User: How does an antibody grip a site crowded with lysine and arginine, whose long, flexible side chains are part hydrocarbon and part positive charge? The target is a TIGR02450 family Trp-rich protein from Gammaproteobacteria.

Target sequence: MNRIHPKALYGSKWTKTHVEGKERHFMVIDVEFDENQKVTRCLIQAVINHRLFPIDWRELKNQENWIMGWK

Starting antibody Fv: VH: QVQLVQSGAEVKKPGSSVKVSCKASGGVDEDDNYSWVRQAPGQGLEYLGWIDLYYGAPKYNEKFKGRVTITADKSTSTAYMELSSLRSEDTAVYYCARGDHKSPNSQNYYAYWGQGTMVTVSS VL: DVVMTQSPLSLPVTLGQPASISCRSSQSVEDDNGNNFFYWFQQRPGQSPRRLIYKVSERDSGVPDRFSGSGSGTDFTLKISRVEAEDVGVYYCMQTRHDPDTFGQGTKLEIK

Modelled complex:
Amino acid sequence: MNRIHPKALYGSKWTKTHVEGKERHFMVIDVEFDENQKVTRCLIQAVINHRLFPIDWRELKNQENWIMGWK
Amino acid sequence: QVQLVQSGAEVKKPGSSVKVSCKASGGVDEDDNYSWVRQAPGQGLEYLGWIDLYYGAPKYNEKFKGRVTITADKSTSTAYMELSSLRSEDTAVYYCARGDHKSPNSQNYYAYWGQGTMVTVSS
Amino acid sequence: DVVMTQSPLSLPVTLGQPASISCRSSQSVEDDNGNNFFYWFQQRPGQSPRRLIYKVSERDSGVPDRFSGSGSGTDFTLKISRVEAEDVGVYYCMQTRHDPDTFGQGTKLEIK
Repeated sequence: MNRIHPKALYGSKWTKTHVEGKERHFMVIDVEFDENQKVTRCLIQAVINHRLFPIDWRELKNQENWIMGWK
Repeated sequence: QVQLVQSGAEVKKPGSSVKVSCKASGGVDEDDNYSWVRQAPGQGLEYLGWIDLYYGAPKYNEKFKGRVTITADKSTSTAYMELSSLRSEDTAVYYCARGDHKSPNSQNYYAYWGQGTMVTVSS
Repeated sequence: DVVMTQSPLSLPVTLGQPASISCRSSQSVEDDNGNNFFYWFQQRPGQSPRRLIYKVSERDSGVPDRFSGSGSGTDFTLKISRVEAEDVGVYYCMQTRHDPDTFGQGTKLEIK
């Protein structure tokens, strides 16, 4: 598992392990929190084409699908 | 305030296994992570591994891979560390530690520590 | 593994005098965003470790302001401006940037 704190999500860089359509490198560009410091929204952007994807931030913990950093 | 309470001291024979529990109370969150650290008598601190509480997915220090099993039970807010094939060099105090995922700081690990569990492996 | 090297390993200090502990990592503990994953812990005799400082210089709640941390990359310092009797114990640096997490050897602080 990738170890990531929710307050580290914004601006974090990620590499998808199963690349589709040349979308390999991503960056988290928006994160919203509720009153209990729970993440309510996480948007990740493909670097190559700027496409936006909502994601459950906990999916970034799965190292089978995501590598921390642009690798 | 988060409090981590560990199981009691254990005396074990070489070749056996030990399982240490760590129960959290006082502001537990399923997104927090537990780490395990040990300290042999008169020695420094040594990291064993950690577990993601939400998925229950561990990561181990490769030095202990194959001998350490880390698990968690979200319903009881309890983490477990099991060390198998015990040797005399495994005699140590075993600590659990927890981060605080609600912290405003992104590097908030090892914020709370258990009282430690003495494991003695006698030949 | 990243090696964390503390200096000195033994630190006898007169009450009321300053103390300084150095920690050097074998690799940078800084991530791509400039954040240093570096911590200081205090272990008083017979007690569990207690985190004093995280993120190089951020004091934990309840830690007296006579404790300060500084540094970046590979070179870090813990300072105690005026040592008190309650400061006796072993101090450890630690990093979480690289797997596995690694601790320094410890610095034993004693009152002369």

Expert: Both charge and shape need considering. All structures and outcomes here are computed predictions, untested by experiment. H: and L: mark the binder's heavy and light chains, and target residues have no prefix. Numbering runs sequentially along each chain.

User: In the first trial, what's the effect of H:N105→E/H:S106→P/H:Y109→F on predicted binding?

Expert: Negative. These CDR-H3 positions keep their partners: H:E105 grazes H5, H:P106 rests on K7 and A8, and H:F109 lies against R3. The contacts don't explain the decline.

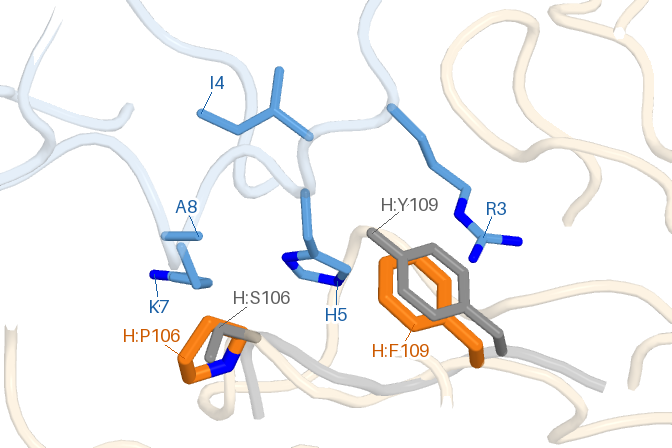
H:S106→P/H:Y109→F beside R3, H5, K7 and A8, with old side chains gray, new ones orange and target residues blue. Each close-up shows one of several predicted models, with close polar atoms joined by dashes; the text follows the consensus of the predictions, so the two can differ.

User: Does H:Y109→F alone raise, lower or preserve binding?

Expert: It lowers predicted binding. Either ring lies against R3, so in this background the tyrosine hydroxyl may contribute something beyond packing.

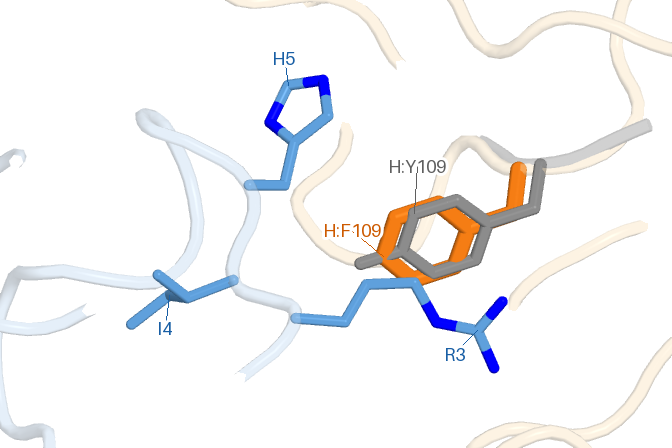
H:Y109→F beside R3, I4 and H5.

User: How does H:S35→W alter the interaction?

Expert: The modelled interaction is diminished. The CDR-H1 serine grazes R3, whereas tryptophan finds no stable partner. Contacts appear elsewhere with H5 and M68, but CDR-H2 loses packing against M1, R3 and K61, suggesting that the bulk shifts the fit.

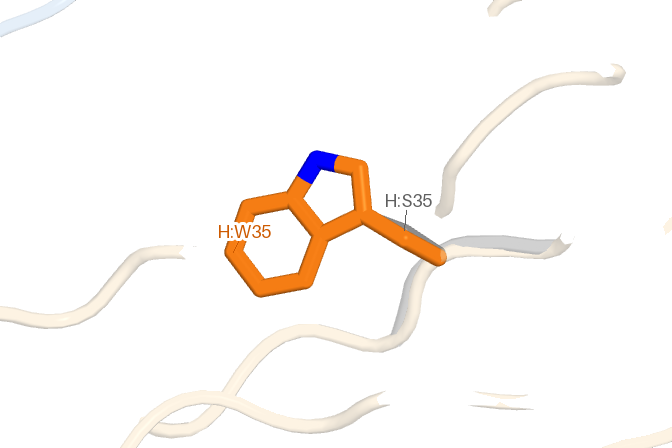
H:S35→W, with the old binder laid onto the new pose.

User: What's the verdict on H:D29→Y/H:Y54→F/H:P104→G?

Expert: Unfavorable: much weaker predicted binding. Beforehand, H:D29 forms a salt bridge with K38, H:Y54 leans on R58 and H:P104 skims K7. The variant cannot be placed reliably, and no single mutation can be blamed.

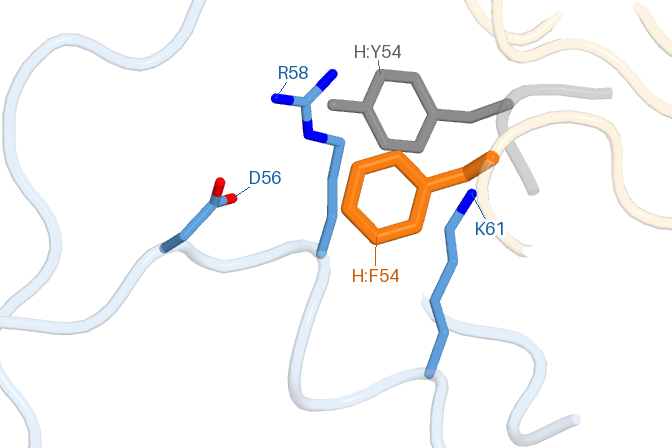
H:Y54→F beside D56, R58 and K61.

User: Does L:D101→F compromise binding relative to the running best?

Expert: Yes, severely, in the prediction. This CDR-L3 aspartate forms a salt bridge with R3, which phenylalanine cannot do, and no dependable pose remains. The charge pair probably helps anchor the complex.

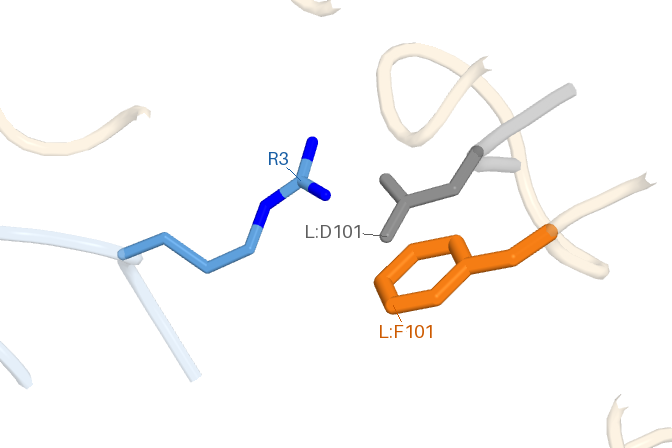
L:D101→F beside R3.

User: What's the predicted effect of H:N108→D/H:Y109→F/L:F37→R?

Expert: Positive. H:D108 packs against H5, which asparagine only grazes, and H:F109 stays on R3. In CDR-L1, L:R37 hydrogen-bonds to the R3 backbone, where phenylalanine has no lasting contact. Elsewhere, H:N105 gains a backbone hydrogen bond to H5, and L:D32 gains packing and a salt bridge with K71.

Since H:Y109→F alone is unfavorable, the benefit probably depends on one or both of its companions. All three carry forward, replacing the start as the running best.

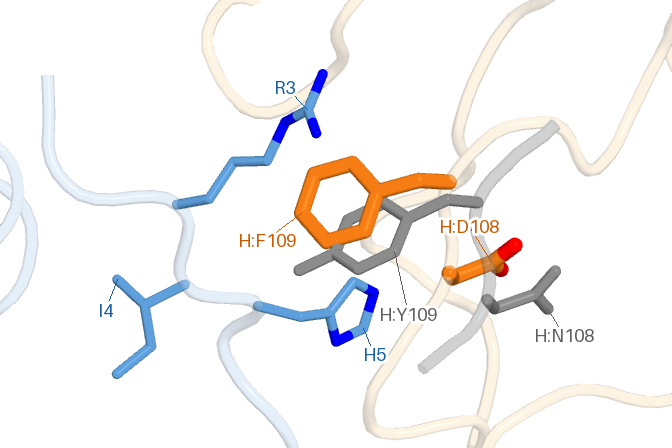
H:N108→D/H:Y109→F beside R3, I4 and H5.

User: Does H:D31→I/H:F109→L/L:D32→L raise, lower or preserve binding?

Expert: It lowers predicted binding sharply, leaving the pose uncertain. The mutations remove the acid bridging K38 and R58 (H:D31), the ring against R3 (H:F109) and the acid paired with K71 (L:D32). Aliphatic side chains can supply neither charge nor an aromatic face.

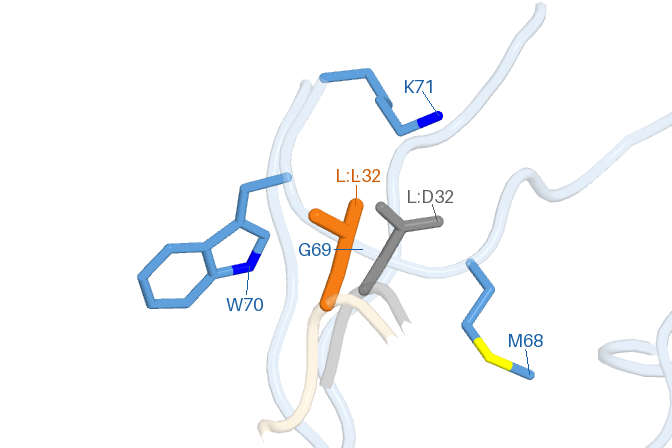
L:D32→L laid onto the earlier pose, beside M68, G69, W70 and K71.

User: How does H:K102→P/H:N105→Q/H:D108→Y alter the interaction?

Expert: The predicted interaction is greatly diminished. H:P102 meets P6 instead of Q37, H:Q105 gives up the backbone hydrogen bond to H5 and merely skims K7, and H:Y108 stays against H5. H:D100 also loses its bond to H5, suggesting that CDR-H3 no longer presents its backbone as well.

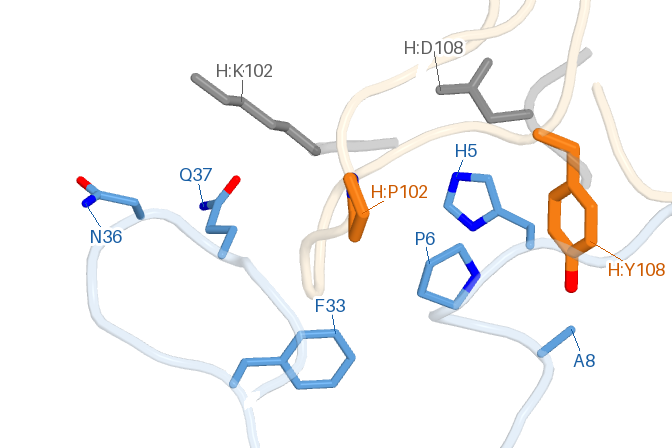
H:K102→P/H:D108→Y beside H5, P6 and Q37.

User: What's the verdict on H:N105→E?

Expert: Unfavorable: weaker predicted binding. Glutamate loses the backbone hydrogen bond to H5 and finds no steady partner, while H:S106 slips off K7. Extra negative charge is apparently not enough, even on this basic surface.

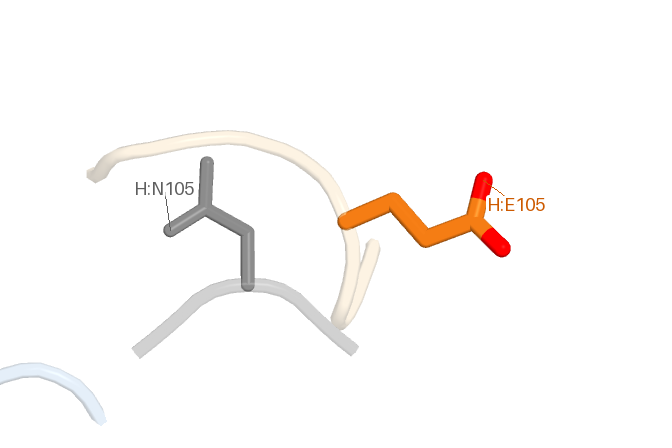
H:N105→E, with no target residue close enough to draw.

User: Does H:D29→Y/H:S35→L/H:Y110→W compromise binding?

Expert: Yes, it is predicted to. H:Y29 trades the K38 salt bridge for packing, and H:D31 loses its own bridge to that lysine. H:L35 and H:W110 only brush R3. The lost charge pairs may outweigh gains such as a hydrogen bond from H:Y47 to R3.

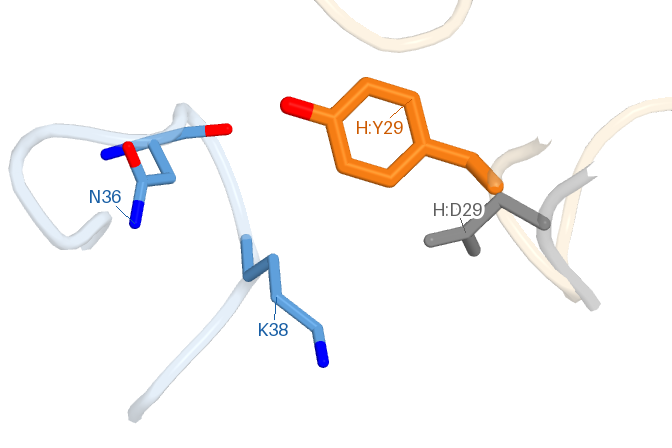
H:D29→Y beside N36 and K38.

User: What's the effect of L:D101→G on modelled binding?

Expert: Negative. The R3 salt bridge disappears, and a new hydrogen bond from H:Y47 to R3 apparently cannot compensate. Both tiny glycine and bulky phenylalanine do worse here, which points to the carboxylate itself.

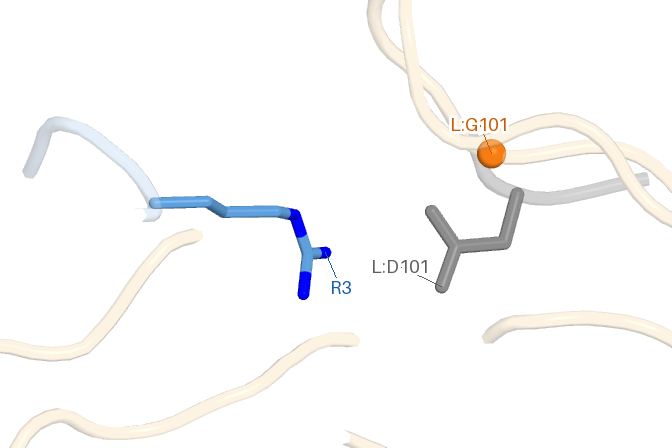
L:D101→G beside R3.

User: Does H:E30→W/H:D52→M/H:Y55→V raise, lower or preserve binding?

Expert: It lowers expected binding greatly, with no trustworthy pose. In the running best, H:E30 pairs with R58 and H:D52 with K61, while H:Y55 covers M1 and K61 and hydrogen-bonds to the R58 backbone. Both acids and the tyrosine go together, so their separate costs are unknown.

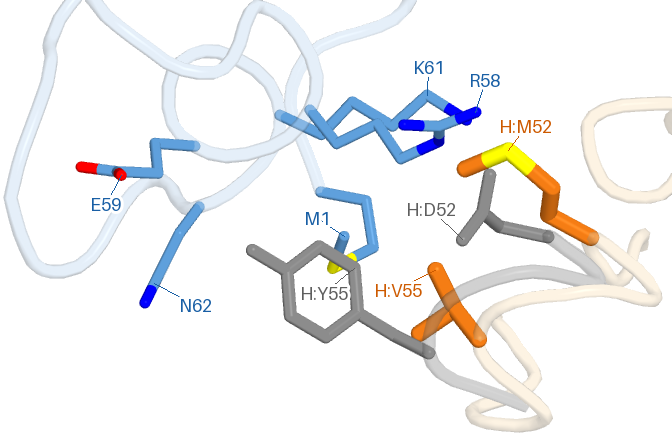
H:D52→M/H:Y55→V laid onto the earlier pose, beside M1, R58 and K61.

User: How does H:Y54→W/H:S106→Y/L:D31→Q alter the interaction?

Expert: The computed interaction is much diminished. H:W54 still meets R58 and L:Q31 still grazes M68, but H:Y106 keeps K7 without A8. Despite new contacts elsewhere, H:Y55 and H:D100 lose their hydrogen bonds to R58 and H5, respectively. The larger side chains may displace the loops.

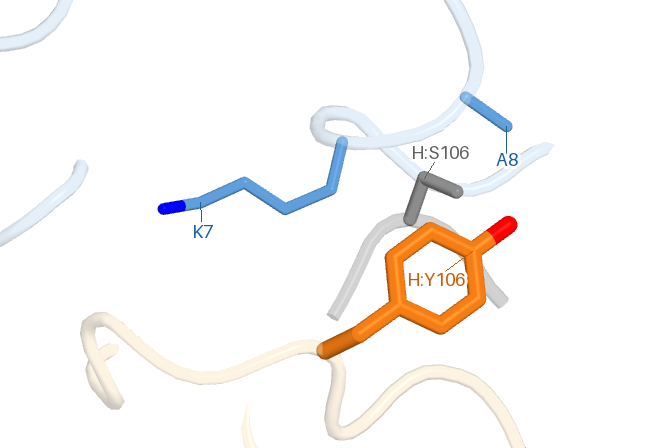
H:S106→Y beside K7 and A8, with the old binder laid onto the new pose.

User: What's the verdict on H:D29→S/H:S103→R/H:N105→Y?

Expert: Unfavorable: far weaker predicted binding, with the placement unresolved. The mutations remove an acid paired with K38, put arginine at a position bordering H5 and K7, and replace an asparagine whose backbone bonds to H5. Both charge and loop shape could suffer.

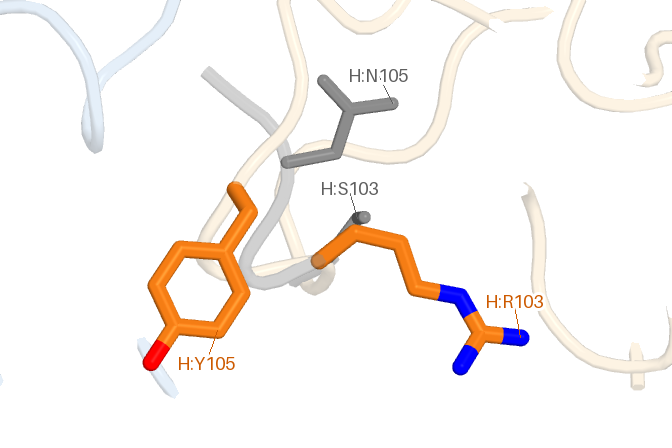
H:S103→R/H:N105→Y, with no target residue close enough to draw.

User: Does H:D100→L/H:H101→D/L:N33→W compromise binding?

Expert: Yes, heavily, according to the prediction. Beforehand, the H:D100 backbone bonds to H5, H:H101 rests on K38, and L:N33 fits against S12 and K13, hydrogen-bonding to the K13 backbone. Without a credible pose for the variant, the cause stays open.

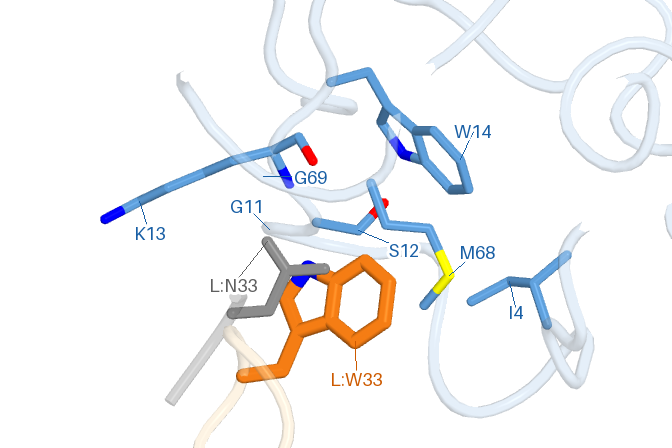
L:N33→W beside G11, S12, K13 and M68.

User: What's the predicted effect of H:S106→P alone?

Expert: Positive, and it joins the running best. Proline sits against K7 and A8 just as serine does, while L:D32 loses packing on K71, and L:N33 and L:R37 lose their hydrogen bonds to the target backbone. The contacts don't explain the gain, though proline may steady CDR-H3 by restricting its backbone. In the first trial, its companions or the different background may mask that benefit.

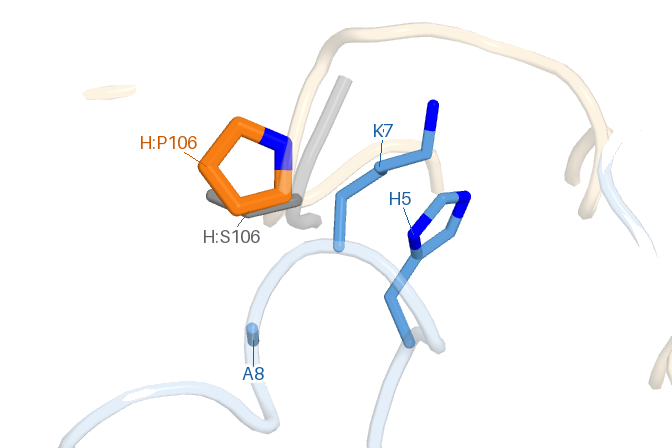
H:S106→P beside H5, K7 and A8.

User: Does H:H101→N/H:S103→K/L:R97→E raise, lower or preserve binding?

Expert: It lowers predicted binding steeply. H:N101 stays on P6, H:K103 still skims H5 and K7, and H:F109 loses its packing on H5. L:E97 removes a positive charge near K71 but gains no stable contact. Repulsion between H:K103 and K7 is one possible cause.

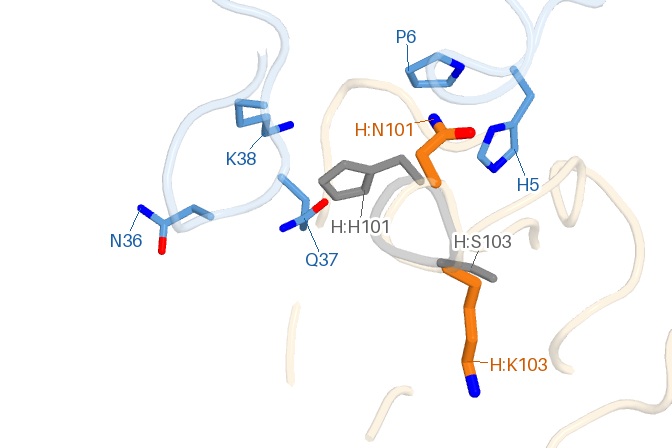
H:H101→N/H:S103→K beside H5, P6, Q37 and K38.

User: Which design is best overall?

Expert: The one carrying H:S106→P/H:N108→D/H:Y109→F/L:F37→R. It is predicted to bind far better than the start, with moderate confidence in its interface.

Final sequences: VH: QVQLVQSGAEVKKPGSSVKVSCKASGGVDEDDNYSWVRQAPGQGLEYLGWIDLYYGAPKYNEKFKGRVTITADKSTSTAYMELSSLRSEDTAVYYCARGDHKSPNPQDFYAYWGQGTMVTVSS VL: DVVMTQSPLSLPVTLGQPASISCRSSQSVEDDNGNNRFYWFQQRPGQSPRRLIYKVSERDSGVPDRFSGSGSGTDFTLKISRVEAEDVGVYYCMQTRHDPDTFGQGTKLEIK

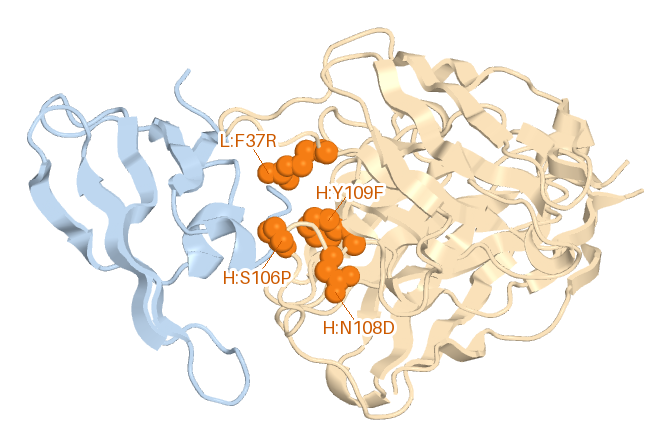
The final complex, with the target pale blue, the binder pale orange and the side chains that differ from the start as orange spheres.

User: What does this target want from a binder?

Expert: The predictions favor acids placed against particular basic residues. L:D101 with R3 has the clearest support. H:D29, H:E30 and H:D31 around K38 and R58, and H:D52 with K61, also look valuable, though they are only changed in combinations. Aromatic side chains supply packing: H:W50, H:Y54 and H:Y55 across M1, R3, R58 and K61, and H:F109 along R3 to H5.

In CDR-H3, the predictions favor keeping the backbones of H:D100 and H:N105 bonded to H5, with compact H:P106 against K7 and A8. H:D108, H:F109 and L:R37 are supported as a set. The predictions discourage replacing paired acids with hydrophobic residues, adding an acid that finds no partner, and enlarging H:S35. More tentatively, they argue against a large aromatic in place of H:P106 or a positive charge in place of H:S103.